Side-chain swaps in a nanobody directed at a DUF6922 protein

The target was a DUF6922 domain-containing protein from Candidatus Levybacteria.

Target sequence: MQKKNTTLPQFLRPYFWDVKFEDINIAKNPQFVLKRIIDRGDTKSLFWALTKFSLEDIRNIITTSRDLSPRTANFWAFVMGINPKQVPCLQKPYSRIPFGPFN

Starting nanobody, numbered sequentially rather than by an antibody scheme: EVQLVESGGGLVQPGGSLRLSCAASGFTSGIVSYAWFRQAPGKEREFVAESILGIITYYGASVVGRFTMSRDDSKNTVYLQMNSLRAEDTAVYYCAAGRFRRSVIEYDYWGQGTLVTVSS

Computed backbone of the complex, before any changes:
Amino acid sequence: MQKKNTTLPQFLRPYFWDVKFEDINIAKNPQFVLKRIIDRGDTKSLFWALTKFSLEDIRNIITTSRDLSPRTANFWAFVMGINPKQVPCLQKPYSRIPFGPFN
Amino acid sequence: EVQLVESGGGLVQPGGSLRLSCAASGFTSGIVSYAWFRQAPGKEREFVAESILGIITYYGASVVGRFTMSRDDSKNTVYLQMNSLRAEDTAVYYCAAGRFRRSVIEYDYWGQGTLVTVSS
Repeated sequence: MQKKNTTLPQFLRPYFWDVKFEDINIAKNPQFVLKRIIDRGDTKSLFWALTKFSLEDIRNIITTSRDLSPRTANFWAFVMGINPKQVPCLQKPYSRIPFGPFN
Repeated sequence: EVQLVESGGGLVQPGGSLRLSCAASGFTSGIVSYAWFRQAPGKEREFVAESILGIITYYGASVVGRFTMSRDDSKNTVYLQMNSLRAEDTAVYYCAAGRFRRSVIEYDYWGQGTLVTVSS
């Protein structure tokens, strides 16, 4: 269950440079927030996101989004056991990032 | 800021078993992955096992089916249960810990290693 009526913690501000940080929250912008964190975040931001979002929320982003970096899509597809053919960001002209760990 | 200390290595006969431990201390809340690597004399370091986010554990082809990695988060300790040991398993075994950075795991923290010798 997502936490209601929350602004983002201040340590996330560097990841949201292109918007007014105070206008974003997980109730209004859940996919935008989660997508930015999985695409650009660090360990701390990822663990925070997992307190607010489920692994299924991440799976849904990975299997439907077309604007994640290939590196992000590859990592989460591997970790969650998702067939790469079900991942739109791995279907475009491929950047030659190997599928699997250690990339 | 993360220290890893391996233990449990020693001399064992072929077919025997050993359990390695890796105790982590310091800022362990930032760690998303633990791995075991090994290095035999004169050889390159070889991947043995990796546990990512508690979601997946992956094993090297030479050890799959014989080695089992596990974690006890309450003790900040990972284990490597090694069964059906062979002479070619002789190596220094290293524990490594990784952080999540821009969709990759970077193994920045390494222990000093524990020697496993499999010999009759």

All structures were computer models, and all effects on binding were predicted from those models rather than measured.

The first variant combined I52Y in the binder's CDR2 loop with S103M in CDR3. Neither old residue had assignable contacts, because the starting design could not be placed reliably on the target. The variant ranked worse. Its placement was also uncertain, so no contact explained the result.

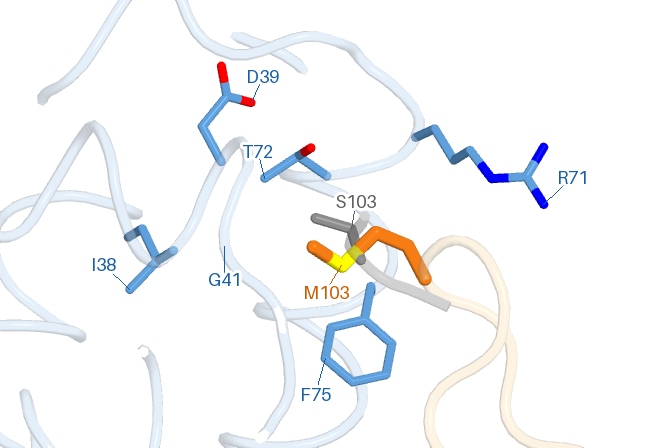
Binder swap S103M near target Ile38, Thr72 and Phe75, with the old side chain gray, the new one orange and target residues blue. These views use one predicted model apiece and draw its polar contacts as dashes; the description keeps to bonds found in a majority of the models.

L53F in CDR2 and F100N in CDR3 next replaced two hydrophobic residues of the starting design, both without known partners. The pair was predicted to bind worse. No dependable pose emerged, and the added ring in one loop could not be judged apart from the added polarity in the other.

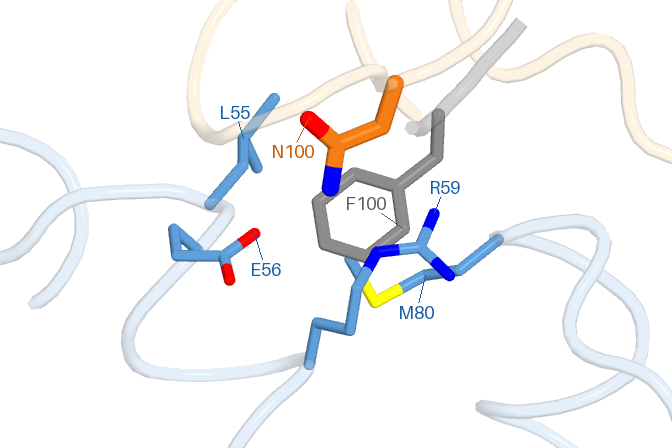
F100N near target Leu55, Glu56, Arg59 and Met80, with the old binder laid onto the new pose.

V32T in CDR1 and I105H in CDR3 put polar groups in place of two aliphatic side chains whose contacts were likewise undefined. These swaps were expected to hurt. Lost hydrophobic surface was a possible cause, but the model was too uncertain to show it.

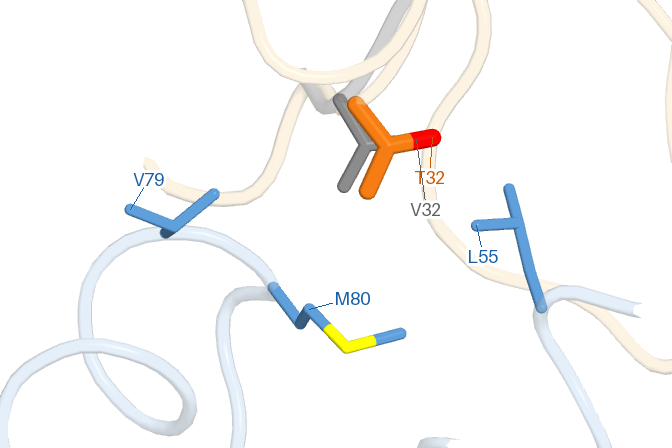
V32T near target Leu55, Val79 and Met80, with the old binder laid onto the new pose.

I52V and Y107F trimmed a carbon from CDR2 and a hydroxyl from CDR3, again at residues with no established contacts. The variant ranked about the same, and the starting design was kept. Binder Val52 grazed target Phe75 and Val79, and binder Phe107 rested against target Phe102, without evident benefit.

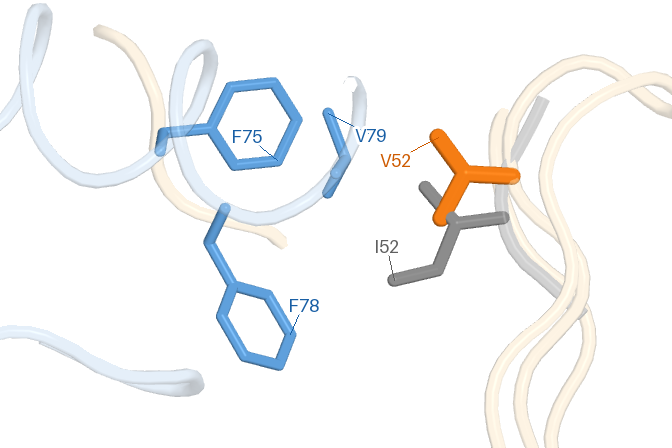
I52V beside target Phe75, Phe78 and Val79.

S29E gave CDR1 a negative charge in place of a serine with no known partner. Predicted binding was essentially unchanged, and the swap was set aside. The binder's position remained unresolved, leaving the glutamate's surroundings unknown.

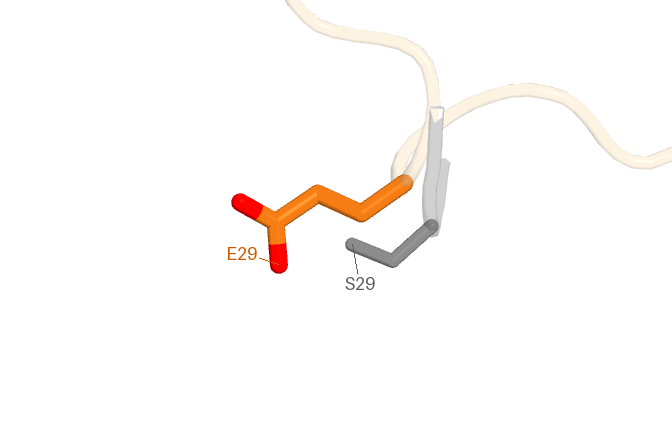
S29E, with no target residue close enough to be drawn.

I31P replaced another CDR1 residue whose contacts were undetermined. This variant was predicted to bind far better and became the running best. The binder now had a defined pose, although its Pro31 only brushed target Phe47. So little contact could hardly explain the gain. Proline restricts the backbone, and it may have held the loop in a shape that let neighbouring residues engage the target.

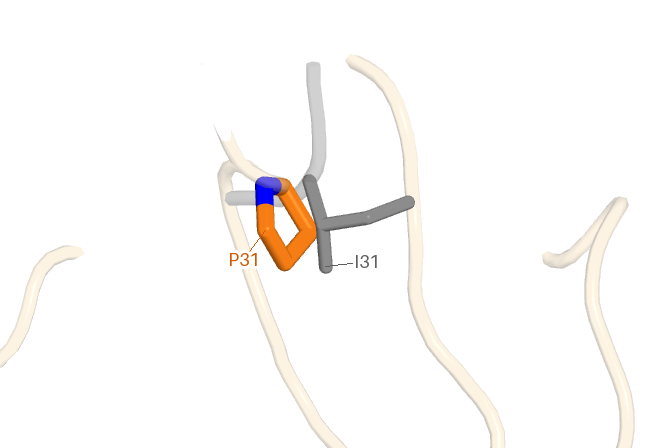
I31P, with no target residue close enough to be drawn.

On this background, I52F and L53Y introduced two rings into CDR2. Binder Ile52 had lain against target Phe75 and Val79, and binder Leu53 against target Phe47 and Trp76. The variant ranked worse. In a shifted pose, the phenylalanine met target Leu46, Phe75 and Trp76, while the tyrosine touched target Thr43 and Phe47 and hydrogen-bonded to the former. Other contacts formed, but binder Val32 lost target Thr43 and Phe47, and binder Ile55 lost target Val79. The rings together may have been too bulky for the original fit.

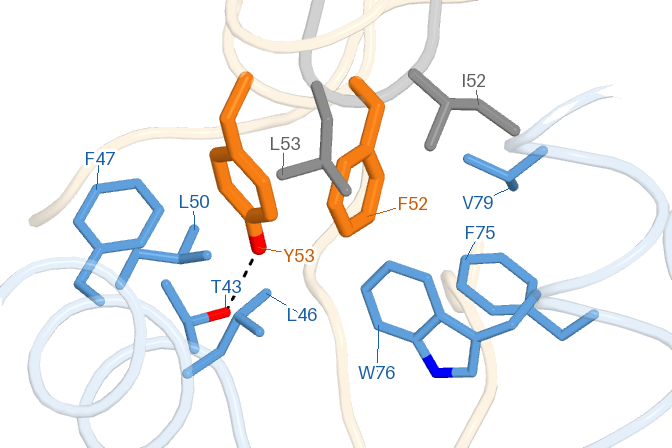
L53Y and I52F among target Thr43, Leu46, Phe47, Phe75 and Trp76.

G30S was paired with F100R. Binder Gly30, in CDR1, had only skimmed target Thr43 and Phe47, whereas binder Phe100 had packed against target Gly41, Asp42, Leu46 and Phe75, with its backbone hydrogen-bonded to target Thr43. The swaps were predicted to destabilize the complex greatly, and no reliable pose remained. A charged arginine probably suited this partly hydrophobic site poorly, though losing the glycine may also have mattered.

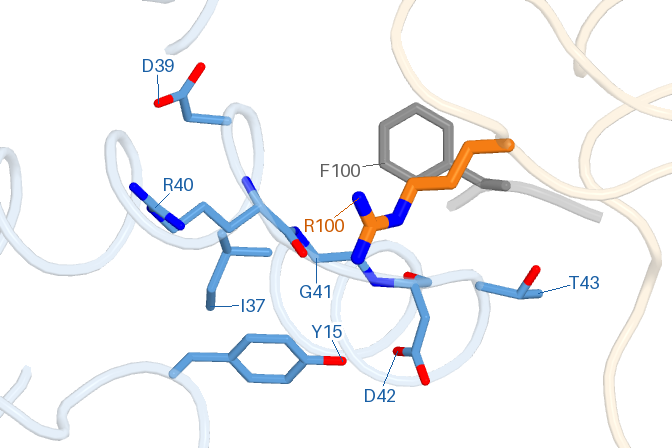
F100R near target Asp39, Arg40, Gly41, Asp42 and Thr43, with the variant laid onto the earlier pose.

P31G and I56L changed the proline at the edge of target Phe47 and a CDR2 isoleucine that covered target Phe78 and Val79. The variant ranked far worse and could not be positioned with confidence. Flexible glycine would have removed any restraint supplied by proline, although the leucine's share was not isolated.

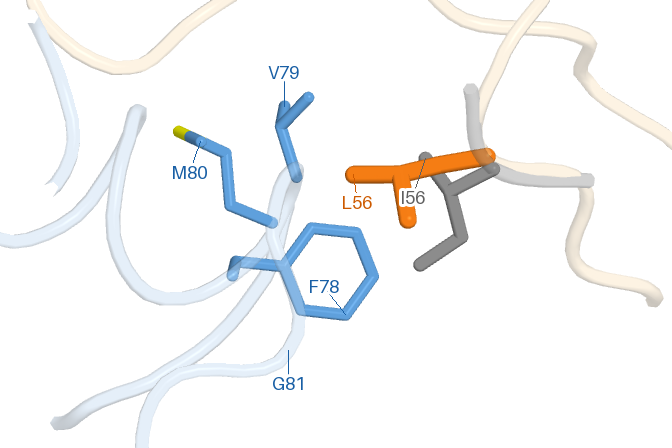
I56L near target Phe78, Val79 and Met80, with the variant laid onto the earlier pose.

G30S was then combined with P31L, altering adjacent residues that lightly touched target Phe47 and, for the glycine, target Thr43. The pair was expected to hurt badly. Binder Ser30 made a backbone hydrogen bond to target Thr43 and binder Leu31 grazed target Thr43 and Phe47, while binder Tyr58 lost target Pro101. Loop shape seemed to matter more here than direct contact.

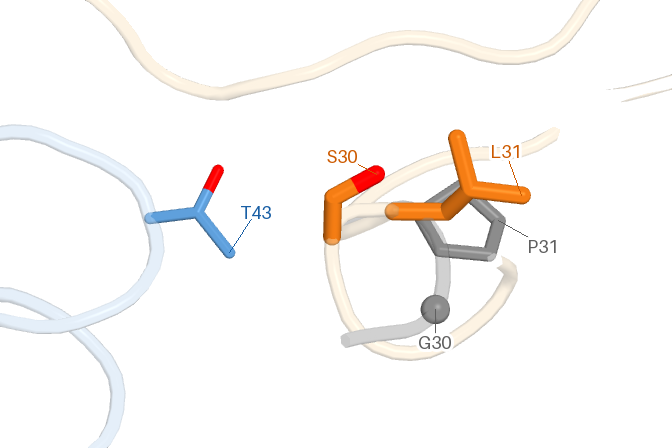
G30S and P31L near target Thr43, with the old binder laid onto the new pose.

I52L and I55V were conservative CDR2 swaps. Binder Ile52 had contacted target Phe75 and Val79, and binder Ile55 target Leu55 and Val79. The variant was predicted to bind worse. The new leucine met target Phe75 and Trp76 and the new valine target Leu50, so both left target Val79. Despite gains elsewhere, binder Leu53 lost target Trp76, and binder Val32 lost both its partners. Branching and reach apparently mattered even among similarly hydrophobic residues.

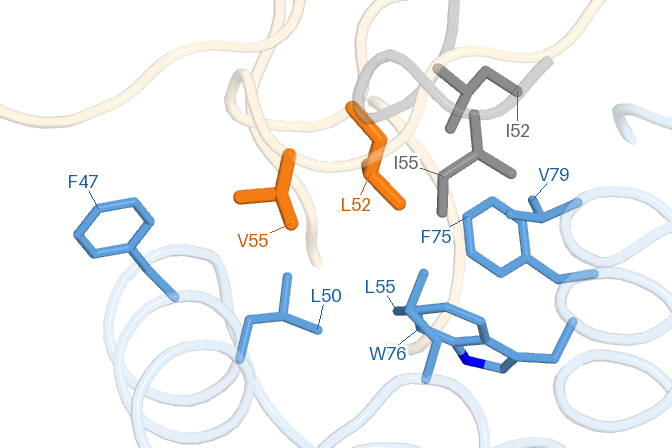
I52L and I55V among target Leu50, Leu55, Phe75, Trp76 and Val79.

S29E returned alongside S103T. Binder Ser29 had made glancing contact with target Thr43, Lys44 and Phe47, while binder Ser103 had sat against target Thr72, hydrogen-bonding to it and to the backbone of target Ile38. The variant ranked better, and both swaps entered the running best. Binder Glu29 lay against target Lys44, a plausible charge match. Binder Thr103 gave up the hydrogen bonds but packed against target Thr72 and Phe75, perhaps helped by its extra methyl group. Binder Phe100 also gained target Trp76, while binder Ile52 lost target Phe75. S29E had been neutral alone, but before I31P, so neither swap could take sole credit.

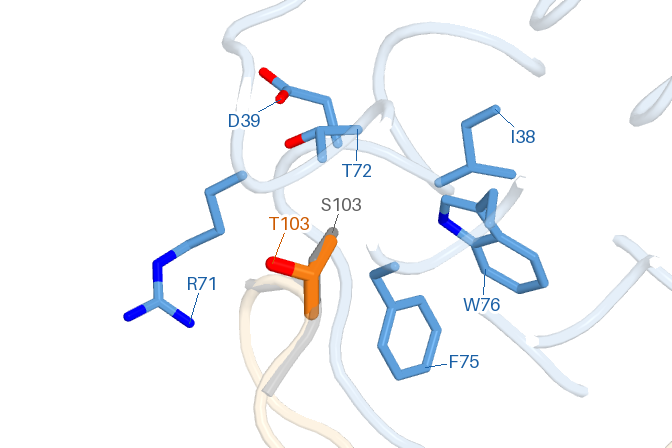
S103T beside target Ile38, Arg71, Thr72 and Phe75.

I52M and R99P replaced the isoleucine now resting on target Val79 and a CDR3 arginine that scarcely reached target Thr43. They were predicted to destabilize the complex severely. Binder Met52 moved to target Phe75 and Trp76, and binder Pro99 stayed marginal. The pose shifted, and binder Glu29 and Val32 lost their packing even as binder Pro31 drew closer. Either the longer methionine or a proline-constrained CDR3 could have been responsible.

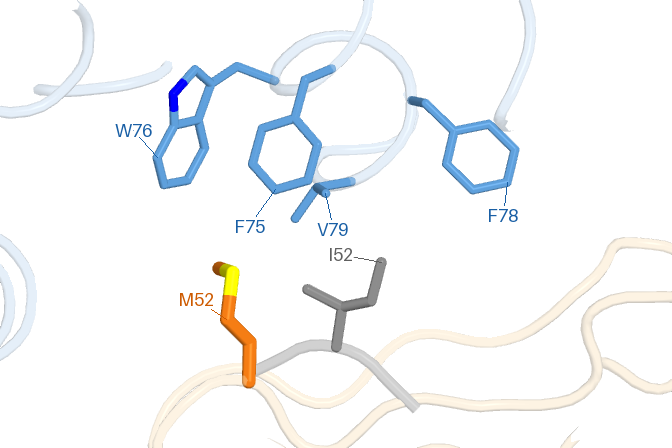
I52M beside target Phe75, Trp76, Phe78 and Val79.

V32F alone enlarged the CDR1 valine that sat against target Thr43 and Phe47. It ranked worse. The ring reached target Leu46, Phe75, Trp76 and Val79. Binder Tyr58 gained a hydrogen bond to the backbone of target Phe78, but binder Ile56 lost its packing on that residue. The ring may have intruded on a patch already served by CDR2 and CDR3.

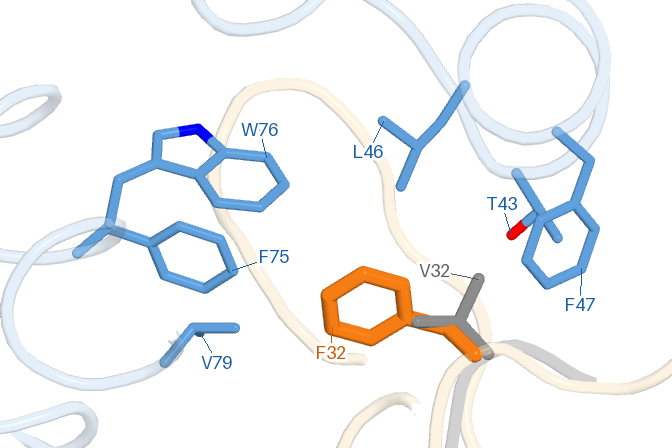
V32F among target Thr43, Leu46, Phe47, Phe75, Trp76 and Val79.

I56H and F100D made two hydrophobic positions polar. Binder Ile56 had covered target Phe78 and Val79, and binder Phe100 had spanned target Gly41 to Thr43, Leu46, Phe75 and Trp76. The variant was predicted to bind far worse, and its pose was unresolved. Burying a carboxylate among nonpolar residues and near target Asp42 was probably costly, and the histidine may have added to the penalty.

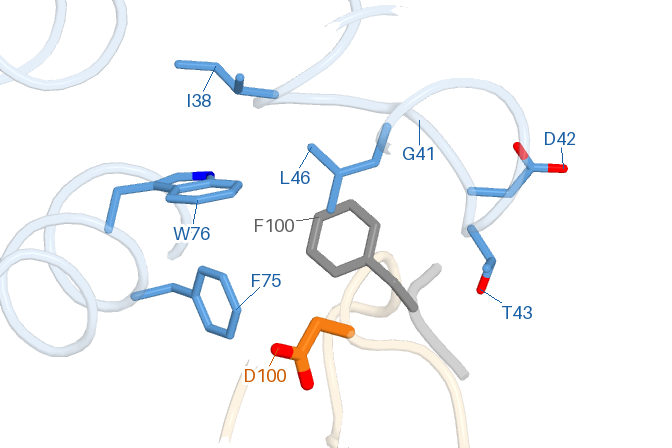
F100D near target Asp42, Leu46, Phe75 and Trp76, with the variant laid onto the earlier pose.

F100I changed the same phenylalanine, while E106S replaced a CDR3 glutamate with no persistent target contact. The pair was expected to help and was carried into the running best. Binder Ile100 packed against target Asp42, Thr43, Leu46 and Phe75 and preserved the backbone hydrogen bonds to target Thr43. Binder Leu53 picked up target Phe47, whereas binder Ser106 found no steady partner. A compact hydrophobe may have fitted the site more comfortably than the ring, though an indirect benefit from removing the charge remained possible.

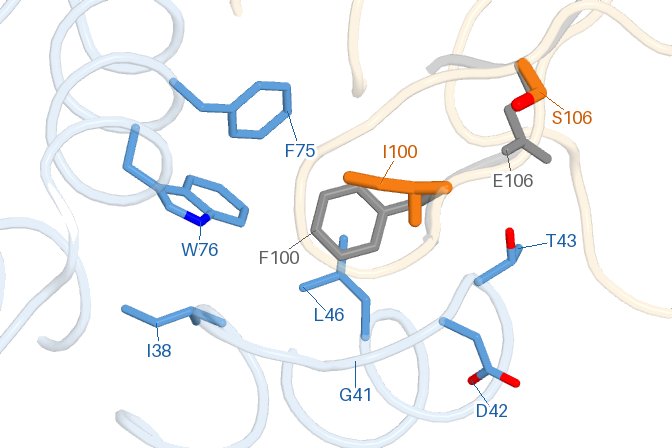
F100I and E106S, with target Asp42, Thr43, Leu46 and Phe75.

G30W and I100V enlarged the glycine bordering target Thr43 and Phe47 and shortened the newly installed isoleucine. The variant ranked far worse. Binder Trp30 made only slight contact despite its size. Binder Val100 kept target Asp42 and the bonds to target Thr43 but no longer reached target Leu46 or Phe75, and binder Val32 and Ile56 also lost packing. Valine may have been too short, tryptophan may have distorted CDR1, or both.

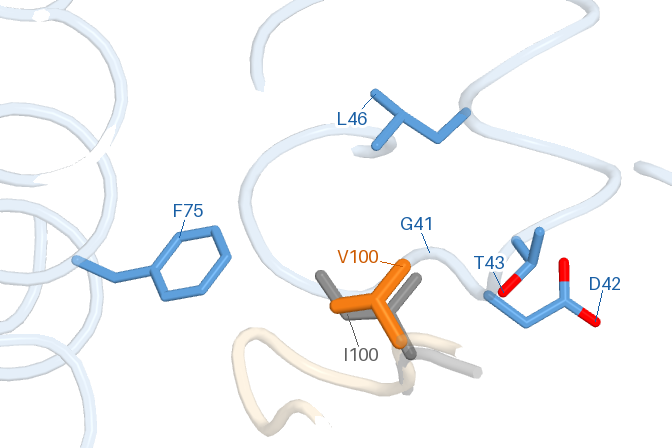
I100V beside target Asp42, Thr43, Leu46 and Phe75.

L53V shortened the leucine that lay against target Leu46, Phe47 and Trp76. This single swap was predicted to destabilize the complex greatly. The valine merely brushed target Leu46 and Leu50. Binder Thr103 gained a hydrogen bond to target Arg71, but binder Val32 lost target Thr43 and Phe47, and binder Ile56 lost target Phe78. Leucine's reach appeared to support the packing of both CDR1 and CDR2.

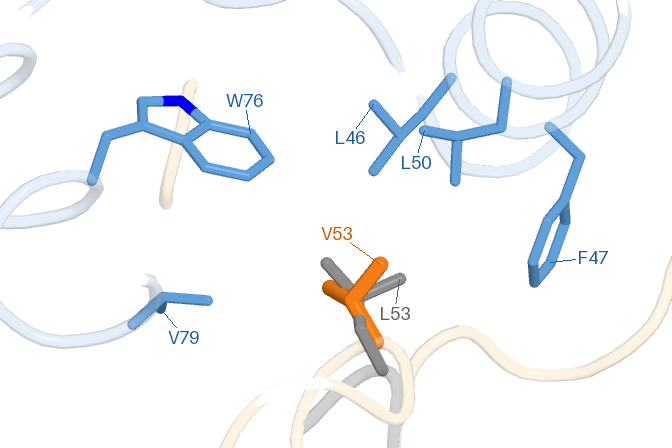
L53V beside target Leu46, Phe47, Leu50 and Trp76.

L53I changed the branching of that leucine, and T103E replaced the threonine resting on target Thr72 and Phe75. The variant was predicted to bind far worse. Without a trustworthy pose, the cause was uncertain. Isoleucine may have fitted the leucine's site badly, or glutamate may have been too long and polar beside target Phe75.

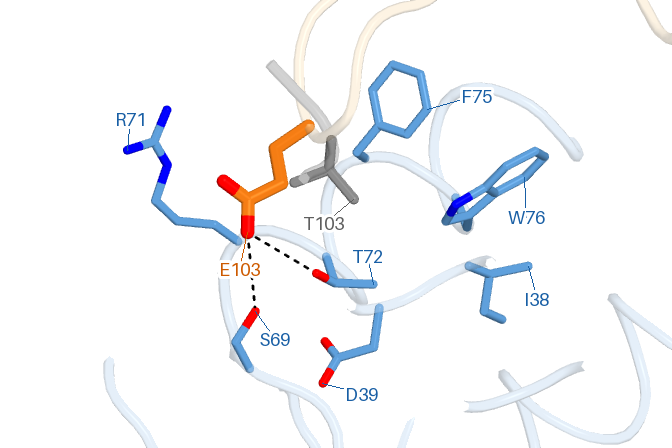
T103E near target Asp39, Arg71, Thr72 and Phe75.

The best design overall carried S29E, I31P, F100I, S103T and E106S. It ranked far better than the start, and its interface was modelled with confidence.

Final sequence: EVQLVESGGGLVQPGGSLRLSCAASGFTEGPVSYAWFRQAPGKEREFVAESILGIITYYGASVVGRFTMSRDDSKNTVYLQMNSLRAEDTAVYYCAAGRIRRTVISYDYWGQGTLVTVSS

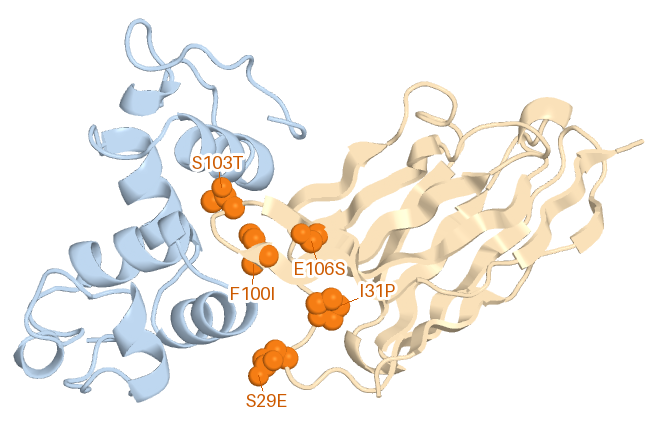
The whole final complex, with the target pale blue, the binder pale orange and side chains that differ from the start as orange spheres.

The predictions favored covering the target's hydrophobic helical surface, around Leu46, Phe47, Phe75, Trp76, Phe78 and Val79, with medium-sized aliphatic side chains. In the binder's CDR2, Leu53 had the clearest support, alongside Ile52, Ile55 and Ile56 around target Val79. In CDR1, the preferred binder residues were Pro31, the only swap shown to help by itself, flanked by Gly30 and Val32, with Glu29 facing target Lys44.

In the binder's CDR3, the models favored a hydrophobe at position 100 long enough to reach target Leu46 and Phe75 while its backbone bonded to target Thr43, and a small residue such as threonine at position 103. Binder Arg102 made a backbone hydrogen bond with target Gly41, despite lying near the like charge of target Arg40. Binder Val104 met target Arg71, binder Ile105 met target Phe75, and binder Tyr58 covered target Phe78, Pro101 and Phe102, although preferences at these positions were largely untested.

The predictions most directly disfavored shortening binder Leu53 or placing a ring at binder position 32. On the weaker evidence of paired swaps, they also argued against replacing the binder's Gly30 or Pro31, enlarging or rebranching its residues 52 and 53, introducing polar or charged groups at positions 56 and 100, and placing long side chains at position 103.